# Fitting antibody loops to a core-binding domain

How can one antibody cover exposed hydrophobic side chains while also satisfying the polar groups between them? Burying leucine or a tyrosine ring is generally favorable, but stripping water from an amide or carboxylate calls for a replacement hydrogen bond. That is the problem posed by this helix-and-loop surface of a core-binding (CB) domain-containing protein from Bacillales.

Target sequence: MEFGDFLRKNYHLGDKSVKDYISRLNVILNKGLYNGEKELTPSLIASVDREYPEDSHYRLTLKRYIEFQNKQKENRGGKNYG

Starting antibody Fv: VH: QVQLVQSGAEVKKPGSSVKVSCKASGGTSNKLILSWVRQAPGQGLEWMGWINTYSGKTNYAQKFQGRVIITADESSNTAYMELNSLKSEDTAVYYCAKVELKYSLSSPNVFTIGLVIWGQGTMVTVSS VL: DIVLTQTPLSLPVSLGDQASISCRSSQSLVSSNGNTNLHWYLQKPGQSPKLLIYKVSNRLSGVPDRFSGSGSGTDFTLKISRVEAEDLGVYFCSQTTEQFRATFGAGTKLELK

The predicted pose of the binder on its target:
């Protein structure tokens, strides 16, 4: 199962929304804002919100990606990088 | 678009240390993953390690573990690579480069596409 | 760490020739998620390296289609269908792990006869 499948199944998102989540996730990754953390901590939220104060979708994207990674079982997504 | 500008050339004696800087500019944030890669004269590329400038997390090549320290300074948008106990074999051009990451729907995991944006390089010469 | 062996180390060509460069890895480069993280760089004299191809066969934007990458598992090839003067320099293959650790091949110098 990949992130798009998770979004469709758990949040009933269509293809257009899934594409937007993938796009925002790639932005988050290339800003170095996410380093494989297993929890969405207040400091992590604050860092994303500081970069994107006018768009809460970036925080939501990271939240849902961490949920997805946690549902991928003990093998944990993230892989210690960001 | 991010640009990476490195500090100037250095001449060092064996046994000393060098600290090369890499300043990121042109982006809205200096939060990125930077690799350090060196190249001895006439030789190939050698990966030394990376830093996530947001978290401070590092990952070092085994060969340099214990001799290299990679850091980042939030206030100046600058990352640093310090190499200790220098030998003549450490004479090289030292590059910083931005790790480019990607997530695609064809894979459940993030991957890197490689090093897309490179600094201009810093020559470090180690001689008596 | 994974060792990458490039052949040949020097490749003399005439302009217009086809060039082929091999990269062989000490172990399979297929990650647990099915990605093959083998990349190709060109370093022209006096310049920083530039990424050409990522994940075996994906050209970066702006890279001419005369460059093609292929291979699987442990054996990989970069081909240039018709060498131009701007293609001269040293080609490196590189692999990356899921933790973004990297290694490079020793390089192949593409040069005029």
């Amino acid at each position: 199962m990949e992130f798009g499948d998770f979004l469709r199944k758990n949040y009933h998102l269509g293809d257009k929304s899934v594409k937007d989540y993938i796009s925002r996730l790639n932005v988050i990754l290339n800003k170095g804002l996410y380093n494989g953390e297993k929890e969405l901590t207040p400091s992590l939220i604050a860092s994303v919100d500081r970069e994107y104060p006018e768009d809460s979708h970036y925080r939501l994207t990271l939240k849902r990606y961490i949920e997805f990674q946690n549902k991928q079982k003990e093998n944990r997504g993230g892989k210690n990088y960001g | 678009q991010v640009q990476l500008v490195q500090s100037g050339a250095e001449v060092k004696k064996p046994g000393s240390s060098v600290k090369v800087s890499c300043k990121a500019s042109g982006g809205t944030s200096n939060k990125l993953i930077l690799s350090w890669v060196r190249q001895a004269p006439g030789q190939g590329l050698e990966w030394m390690g990376w830093i996530n400038t947001y978290s401070g997390k590092t990952n070092y090549a085994q060969k340099f573990q214990g001799r290299v320290i990679i850091t980042a300074d939030e206030s100046s948008n600058t990352a640093y690579m310090e190499l200790n106990s220098l030998k003549s074999e450490d004479t090289a051009v030292y590059y910083c480069a931005k790790v480019e990451l990607k997530y695609s729907l064809s894979s459940p995991n993030v991957f890197t596409i490689g090093l897309v944006i490179w600094g201009q390089g810093t020559m470090v010469t180690v001689s008596s | 760490d994974i060792v990458l062996t490039q052949t040949p180390l020097s490749l003399p060509v005439s302009l217009g020739d086809q060039a082929s460069i091999s990269c062989r890895s000490s172990q399979s480069l297929v990650s647990s998620n099915g990605n093959t993280n083998l990349h190709w760089y060109l370093q022209k004299p006096g310049q920083s390296p530039k990424l050409l191809i990522y994940k075996v066969s994906n050209r970066l934007s702006g890279v001419p289609d005369r460059f093609s990458g292929s291979g699987s598992g442990t054996d990989f090839t970069l081909k240039i269908s018709r060498v131009e003067a701007e293609d001269l320099g040293v080609y490196f293959c590189s692999q990356t792990t899921e933790q973004f650790r990297a290694t490079f091949g020793a390089g192949t110098k593409l040069e005029l006869k």

Numbering runs sequentially along each chain, and antibody residues are labelled heavy or light. Every structure here, and every gain, loss or tie, is computed rather than measured.

Initially, heavy Y103 in CDR-H3 lies against target F3, I22, L25 and Y65, while heavy L101 and V110 meet target L29. The working design is the best so far, beginning with this Fv; each new design is made from it and compared with it.

## Design 1: heavy S29F and L105F

What happens when CDR-H1 and CDR-H3 each receive a phenylalanine?

Prediction: The pair is strongly disfavored by the calculation. Beforehand, heavy S29 grazes target K31 and E51, and heavy L105 rests on target E2, V18 and I22. The variant has no reliable pose, so crowding by either ring is only a possibility.

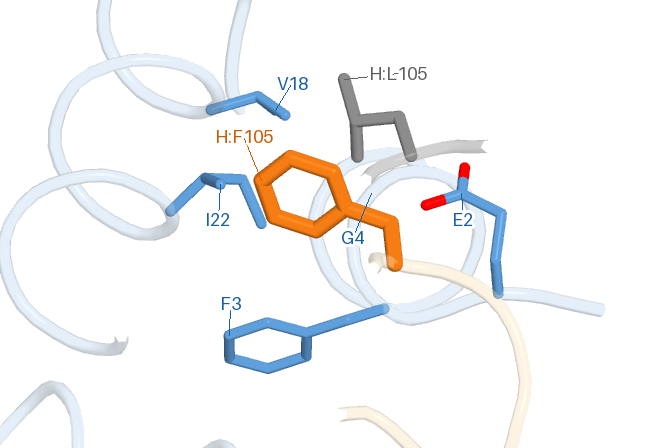
Heavy L105F is overlaid on the earlier pose near target E2, V18 and I22, with the old side chain gray, the new orange and the target blue. These views use one predicted model apiece and draw its polar contacts as dashes; only those that persist from model to model count as bonds in the text.

## Design 2: heavy Y54W

How does a larger aromatic ring fare in CDR-H2?

Prediction: It is predicted to bind far worse. Heavy Y54 lies against target G32 and S47 and hydrogen-bonds to the latter. Tryptophan adds bulk and lacks the hydroxyl, which may be why no dependable complex emerges.

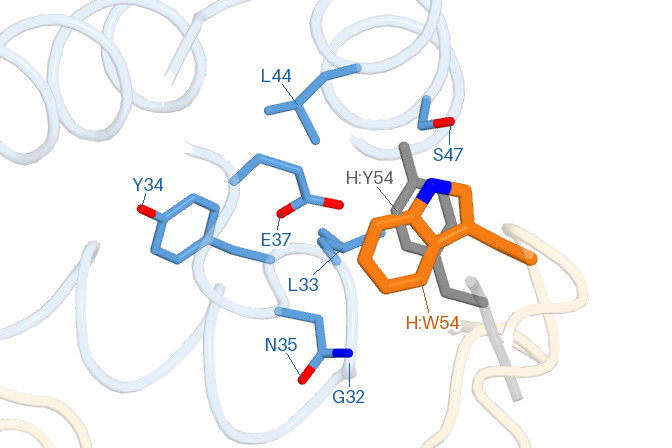
Heavy Y54W is shown near target G32, L44 and S47.

## Design 3: heavy Y54A and L101F, light Q99E

What follows from trimming CDR-H2, enlarging CDR-H3 and adding charge to CDR-L3?

Prediction: The combination is predicted to be strongly deleterious. Alanine removes the ring and hydroxyl that meet target S47. Heavy L101 originally contacts target L29 and N30, while light Q99 skims target K79. Their new contacts cannot be modelled confidently, and no single mutation can be blamed.

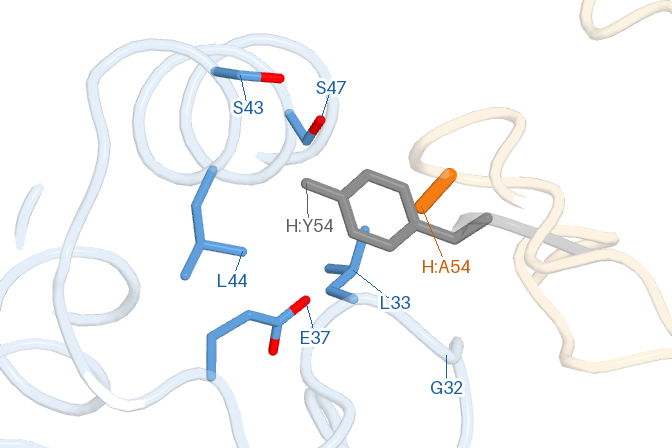
Heavy Y54A is shown near target G32, S43 and S47.

## Design 4: heavy W50N and K98N

What do asparagines do at these CDR-H2 and CDR-H3 positions?

Prediction: This design is predicted to bind far worse, with no trustworthy pose. The old contacts do not explain it: heavy W50 has no steady partner, and heavy K98 only brushes target N30. Either might instead support loop shape.

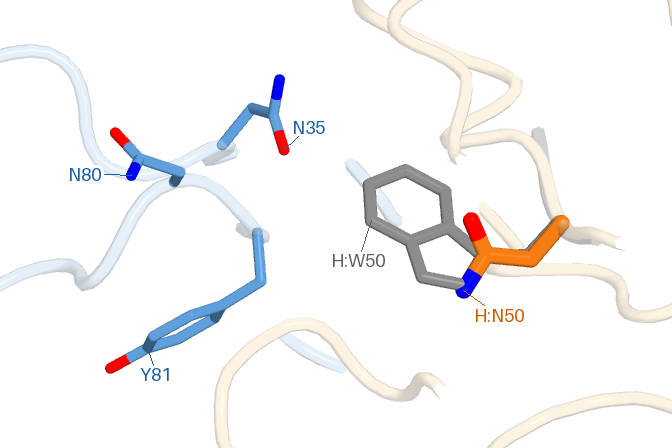
Heavy W50N is overlaid on the earlier pose near target N35, N80 and Y81.

## Design 5: light T97V

What if a methyl replaces a hydroxyl in CDR-L3?

Prediction: The calculation strongly disfavors it and cannot place the antibody reliably. Light T97 has no persistent target contact, so contacts offer no explanation.

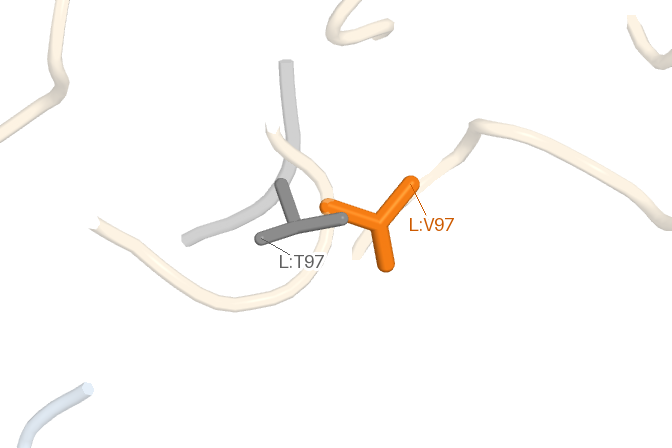
Light T97V is shown with no target residue close enough to draw.

## Design 6: heavy P108T, N109S and V110I

How does rewriting three consecutive CDR-H3 residues turn out?

Prediction: The design is predicted to bind better and becomes the working design. Where proline makes only glancing contacts, heavy T108 rests on target M1 and hydrogen-bonds to target R76. Heavy position 109 stays peripheral. Heavy I110 keeps target L29, exchanges target Y81 for Y34 and Y65, and forms a backbone hydrogen bond to that last tyrosine. Its extra carbon may fill this hydrophobic patch better, although the three effects are not separated here.

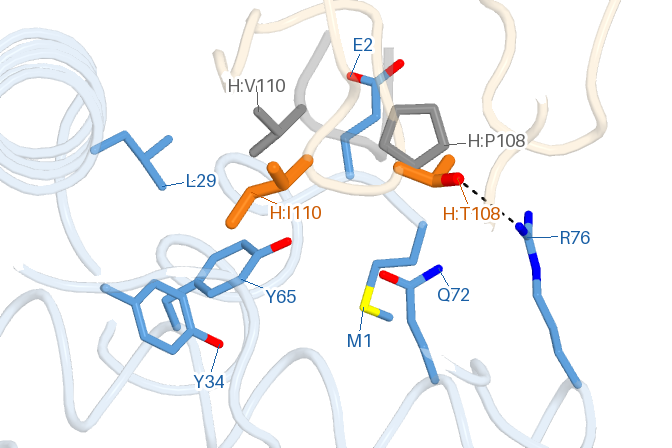
Heavy P108T and V110I are shown with target M1, L29, Y34, Y65 and R76.

## Design 7: light T97V

What does this mutation do alongside the rewritten CDR-H3?

Prediction: It is now predicted to be beneficial and is carried forward. Neither threonine nor valine steadily touches the target, but the pose shifts: heavy S29 settles against target G32, and heavy K31 gains a hydrogen bond to target S43 and packing against target L44. The effect appears indirect and dependent on the surrounding sequence.

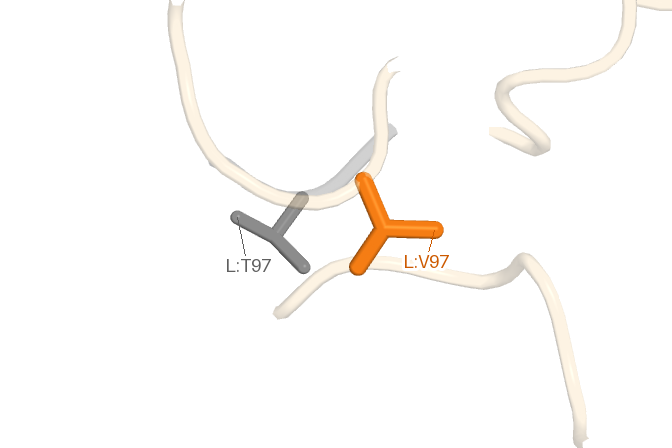
Light T97V appears without any target residue in drawing range.

## Design 8: heavy S106A and I110V

What comes of trimming two CDR-H3 side chains?

Prediction: The pair is predicted to bind far worse. Heavy A106 loses serine's faint contact with target E2. Heavy V110 retains target L29 but loses packing and a hydrogen bond with target Y65. The pose shifts, and heavy S29 releases target G32, suggesting that the disturbance spreads between loops.

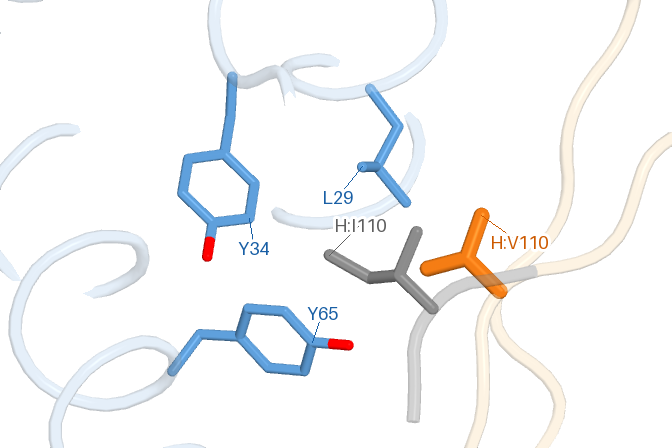
Heavy I110V is shown with target L29, Y34 and Y65.

## Design 9: heavy L101Y, S106D and S109A

How does CDR-H3 fare with a new phenol, a carboxylate and an alanine?

Prediction: The set is strongly disfavored by the calculation. Heavy L101 lies against target L29 and N35; tyrosine keeps the former and hydrogen-bonds to target N35 and the backbones of target L29 and Y34. The other two positions remain marginal. However, the pose moves and CDR-H1 loses hydrogen bonds to target E51 and G32, possibly outweighing the gains.

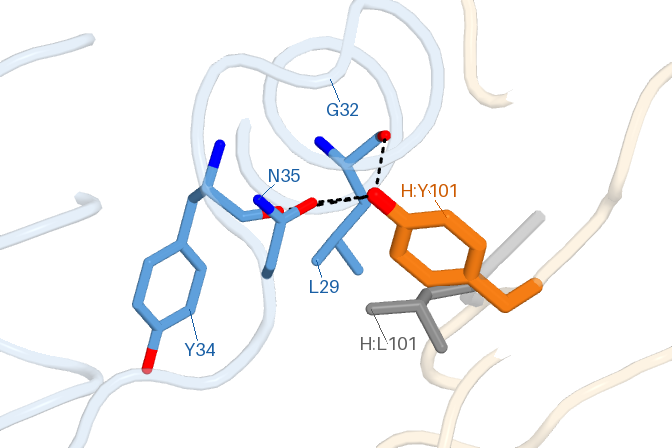
Heavy L101Y is shown with target L29, Y34 and N35.

## Design 10: light S32G

What does removing a CDR-L1 side chain do?

Prediction: The mutation is predicted to be about neutral and is not kept. Neither residue has a lasting target contact, consistent with a minor role.

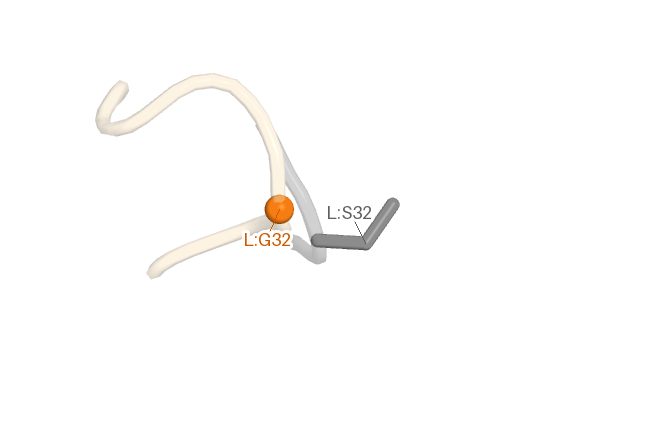
Light S32G is shown with no target residue near enough to include.

## Design 11: heavy K102G and T108L, light F100L

What results from placing a glycine and two leucines in the CDR3 loops?

Prediction: They are predicted to be strongly deleterious, leaving no credible pose. Beforehand, heavy K102 skims target N26 and L29, light F100 grazes target N35, and the heavy T108 backbone hydrogen-bonds to target Q69. Altered loop conformation is a plausible but unconfirmed cause.

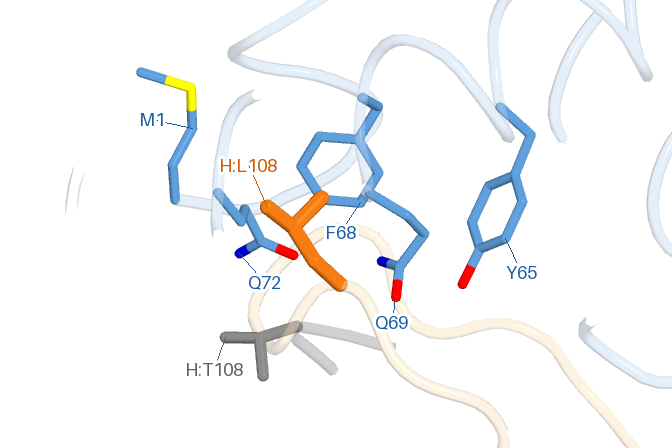
Heavy T108L is overlaid on the earlier pose near target M1, Q69 and Q72.

## Design 12: heavy K31R, K102I and S109N

What happens when two lysines and a serine are replaced across CDR-H1 and CDR-H3?

Prediction: The design is predicted to bind worse. Heavy R31 keeps lysine's contacts with target N35, S43 and L44, adds packing against target L33 and a salt bridge to target E37, but loses the hydrogen bond to target S47. The other positions still touch only lightly. A new salt bridge evidently does not guarantee a net gain.

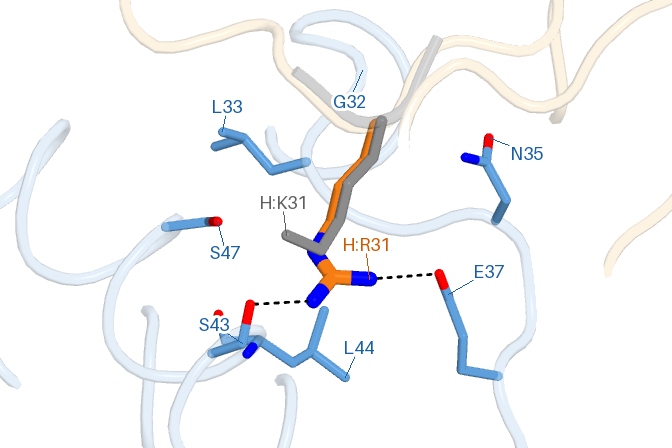
Heavy K31R is shown with target N35, E37, S43 and S47.

## Design 13: heavy T28S and Y54P

How do serine in CDR-H1 and proline in CDR-H2 fare together?

Prediction: They are disfavored by the calculation. Heavy position 28 transfers its packing and hydrogen bond from target E51 to target K31. Heavy P54 lies against target G32 and L33, whereas tyrosine here just reaches target S43. In the shifted pose, CDR-H1 loses hydrogen bonds to target G32 and N35, which may account for the decline.

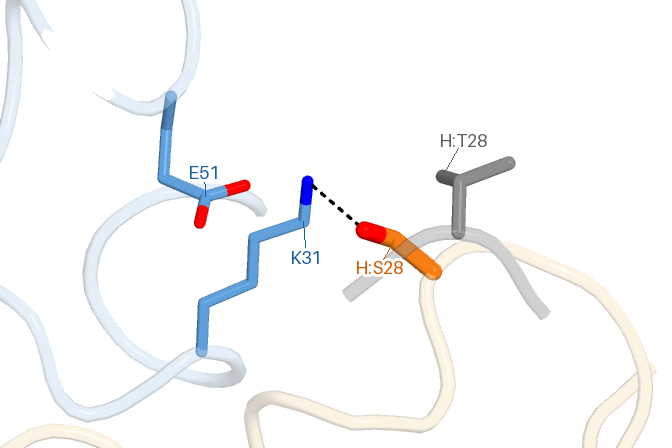
Heavy T28S is shown near target K31 and E51, with the old binder overlaid on the new pose.

## Design 14: heavy L105I and S106G

What follows from moving a side-chain branch and introducing glycine in CDR-H3?

Prediction: The pair is favored by the calculation and joins the working design. Leucine's packing against target I22 fades to a light touch with isoleucine, while heavy G106 turns a faint contact with target E2 into a backbone hydrogen bond. Glycine's flexibility may allow that approach, but neither mutation is tested alone. The gain comes despite heavy K98 and E100 losing hydrogen bonds to target N30.

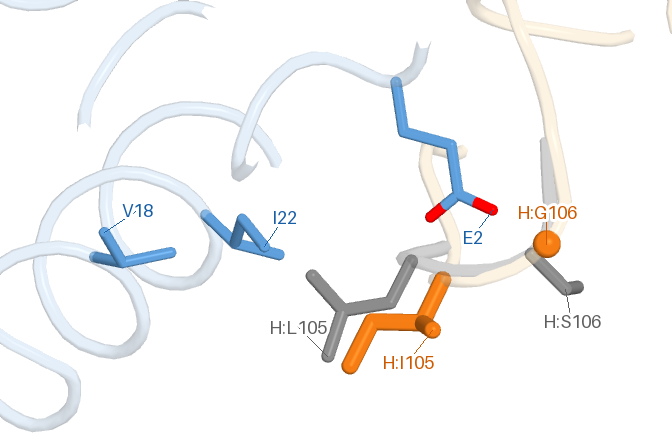
Heavy L105I and S106G are shown with target E2, V18 and I22.

## Design 15: heavy S29V and I110V

What does valine do at these CDR-H1 and CDR-H3 positions?

Prediction: This design is predicted to bind far worse. Heavy V29 loses serine's packing and hydrogen bond with the target G32 backbone. Heavy V110 holds target L29 and Y65 but gives up target Y34. Either loss could matter.

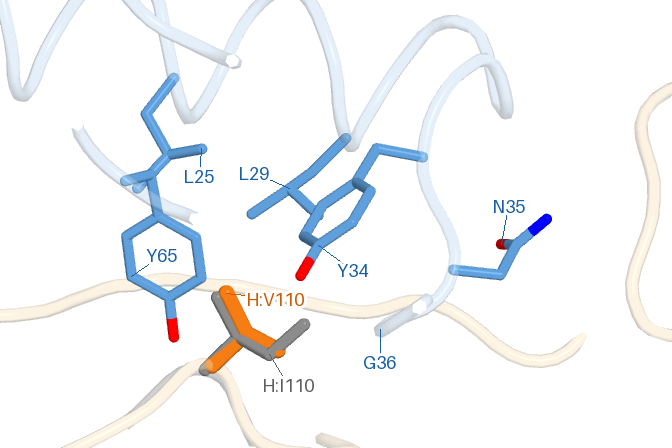
Heavy I110V is shown among target L25, L29, Y34 and Y65.

## Design 16: heavy T28P, Y54M and I105Y

What is the effect of one mutation in each heavy CDR?

Prediction: The combination is predicted to be deleterious. Heavy P28 lies against target K31 and E51 but lacks threonine's hydrogen bond to the glutamate. Heavy M54 loses the bond to target S43 and merely grazes target E37. Heavy Y105 gains firmer contact with target I22 and a hydrogen bond to target R8, apparently too little compensation.

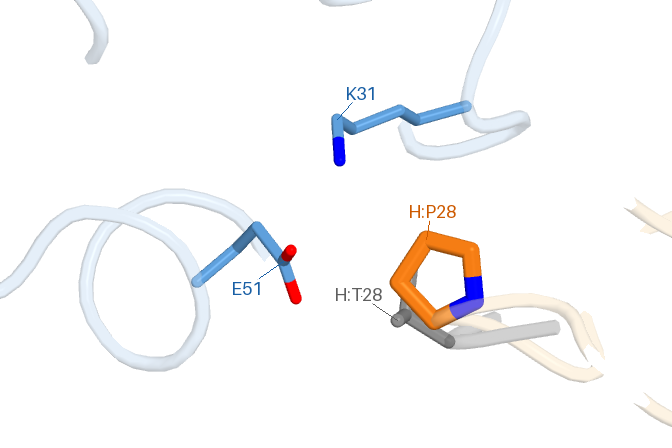
Heavy T28P is shown with target K31 and E51.

## Design 17: heavy Y54I

How does an aliphatic side chain compare with tyrosine in CDR-H2?

Prediction: It is predicted to bind far worse. Heavy I54 trades the hydrogen bond to target S43 for packing against target G32, while heavy S29 loses its hold on that glycine. Tyrosine may therefore help position the neighboring loop as well as supply a hydroxyl.

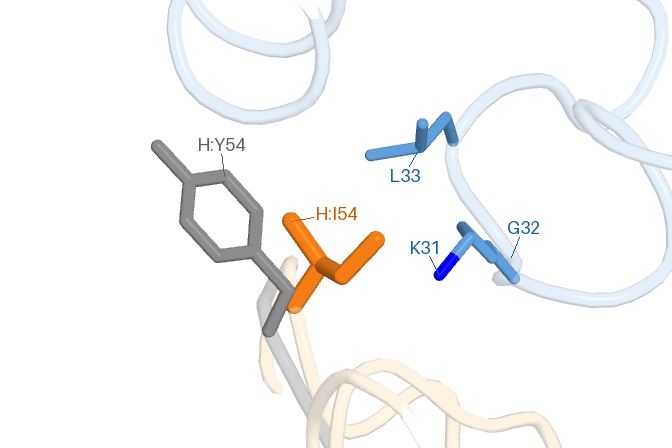
Heavy Y54I is shown near target K31, G32 and L33, with the old binder overlaid on the new pose.

## What this target wants

Design 14 is the best overall and is predicted to bind far better than the start, with a confidently modelled interface. It carries heavy L105I, S106G, P108T, N109S and V110I, plus light T97V.

Final sequence: VH: QVQLVQSGAEVKKPGSSVKVSCKASGGTSNKLILSWVRQAPGQGLEWMGWINTYSGKTNYAQKFQGRVIITADESSNTAYMELNSLKSEDTAVYYCAKVELKYSIGSTSIFTIGLVIWGQGTMVTVSS VL: DIVLTQTPLSLPVSLGDQASISCRSSQSLVSSNGNTNLHWYLQKPGQSPKLLIYKVSNRLSGVPDRFSGSGSGTDFTLKISRVEAEDLGVYFCSQTVEQFRATFGAGTKLELK

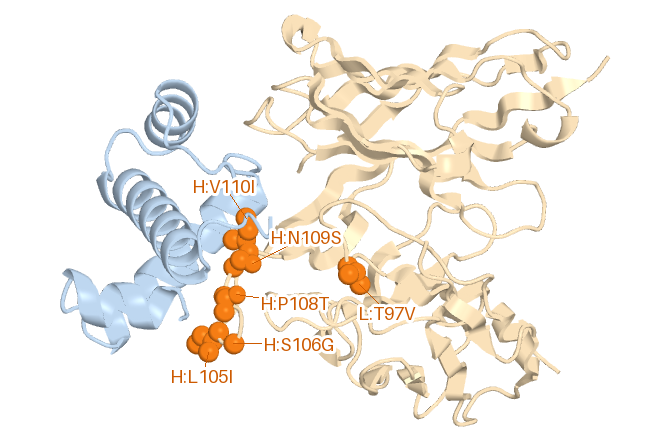
The final complex shows the target in pale blue and the binder in pale orange, with mutated side chains as orange spheres.

The predictions favor a hydrophobic center supplied by CDR-H3. Heavy Y103, never varied, covers target F3, I22, L25 and Y65; heavy L101 meets target L29 and N35; and heavy I110 spans target L29, Y34 and Y65. Beside them, the small heavy G106 and T108 offer backbone hydrogen bonds to target E2, Q69 and Q72.

Around that center, they favor polar partners: heavy T28 for target E51, heavy S29 for the target G32 backbone, heavy K31 for target S43 and S47, and heavy Y54 for target S43.

They disfavor every design that replaces heavy Y54, makes heavy position 29 hydrophobic or returns heavy I110 to valine, although only the first is tested in isolation. They also caution against adding local contacts at the expense of CDR-H1, and against assuming that a noncontacting position such as light 97 behaves alike in every background.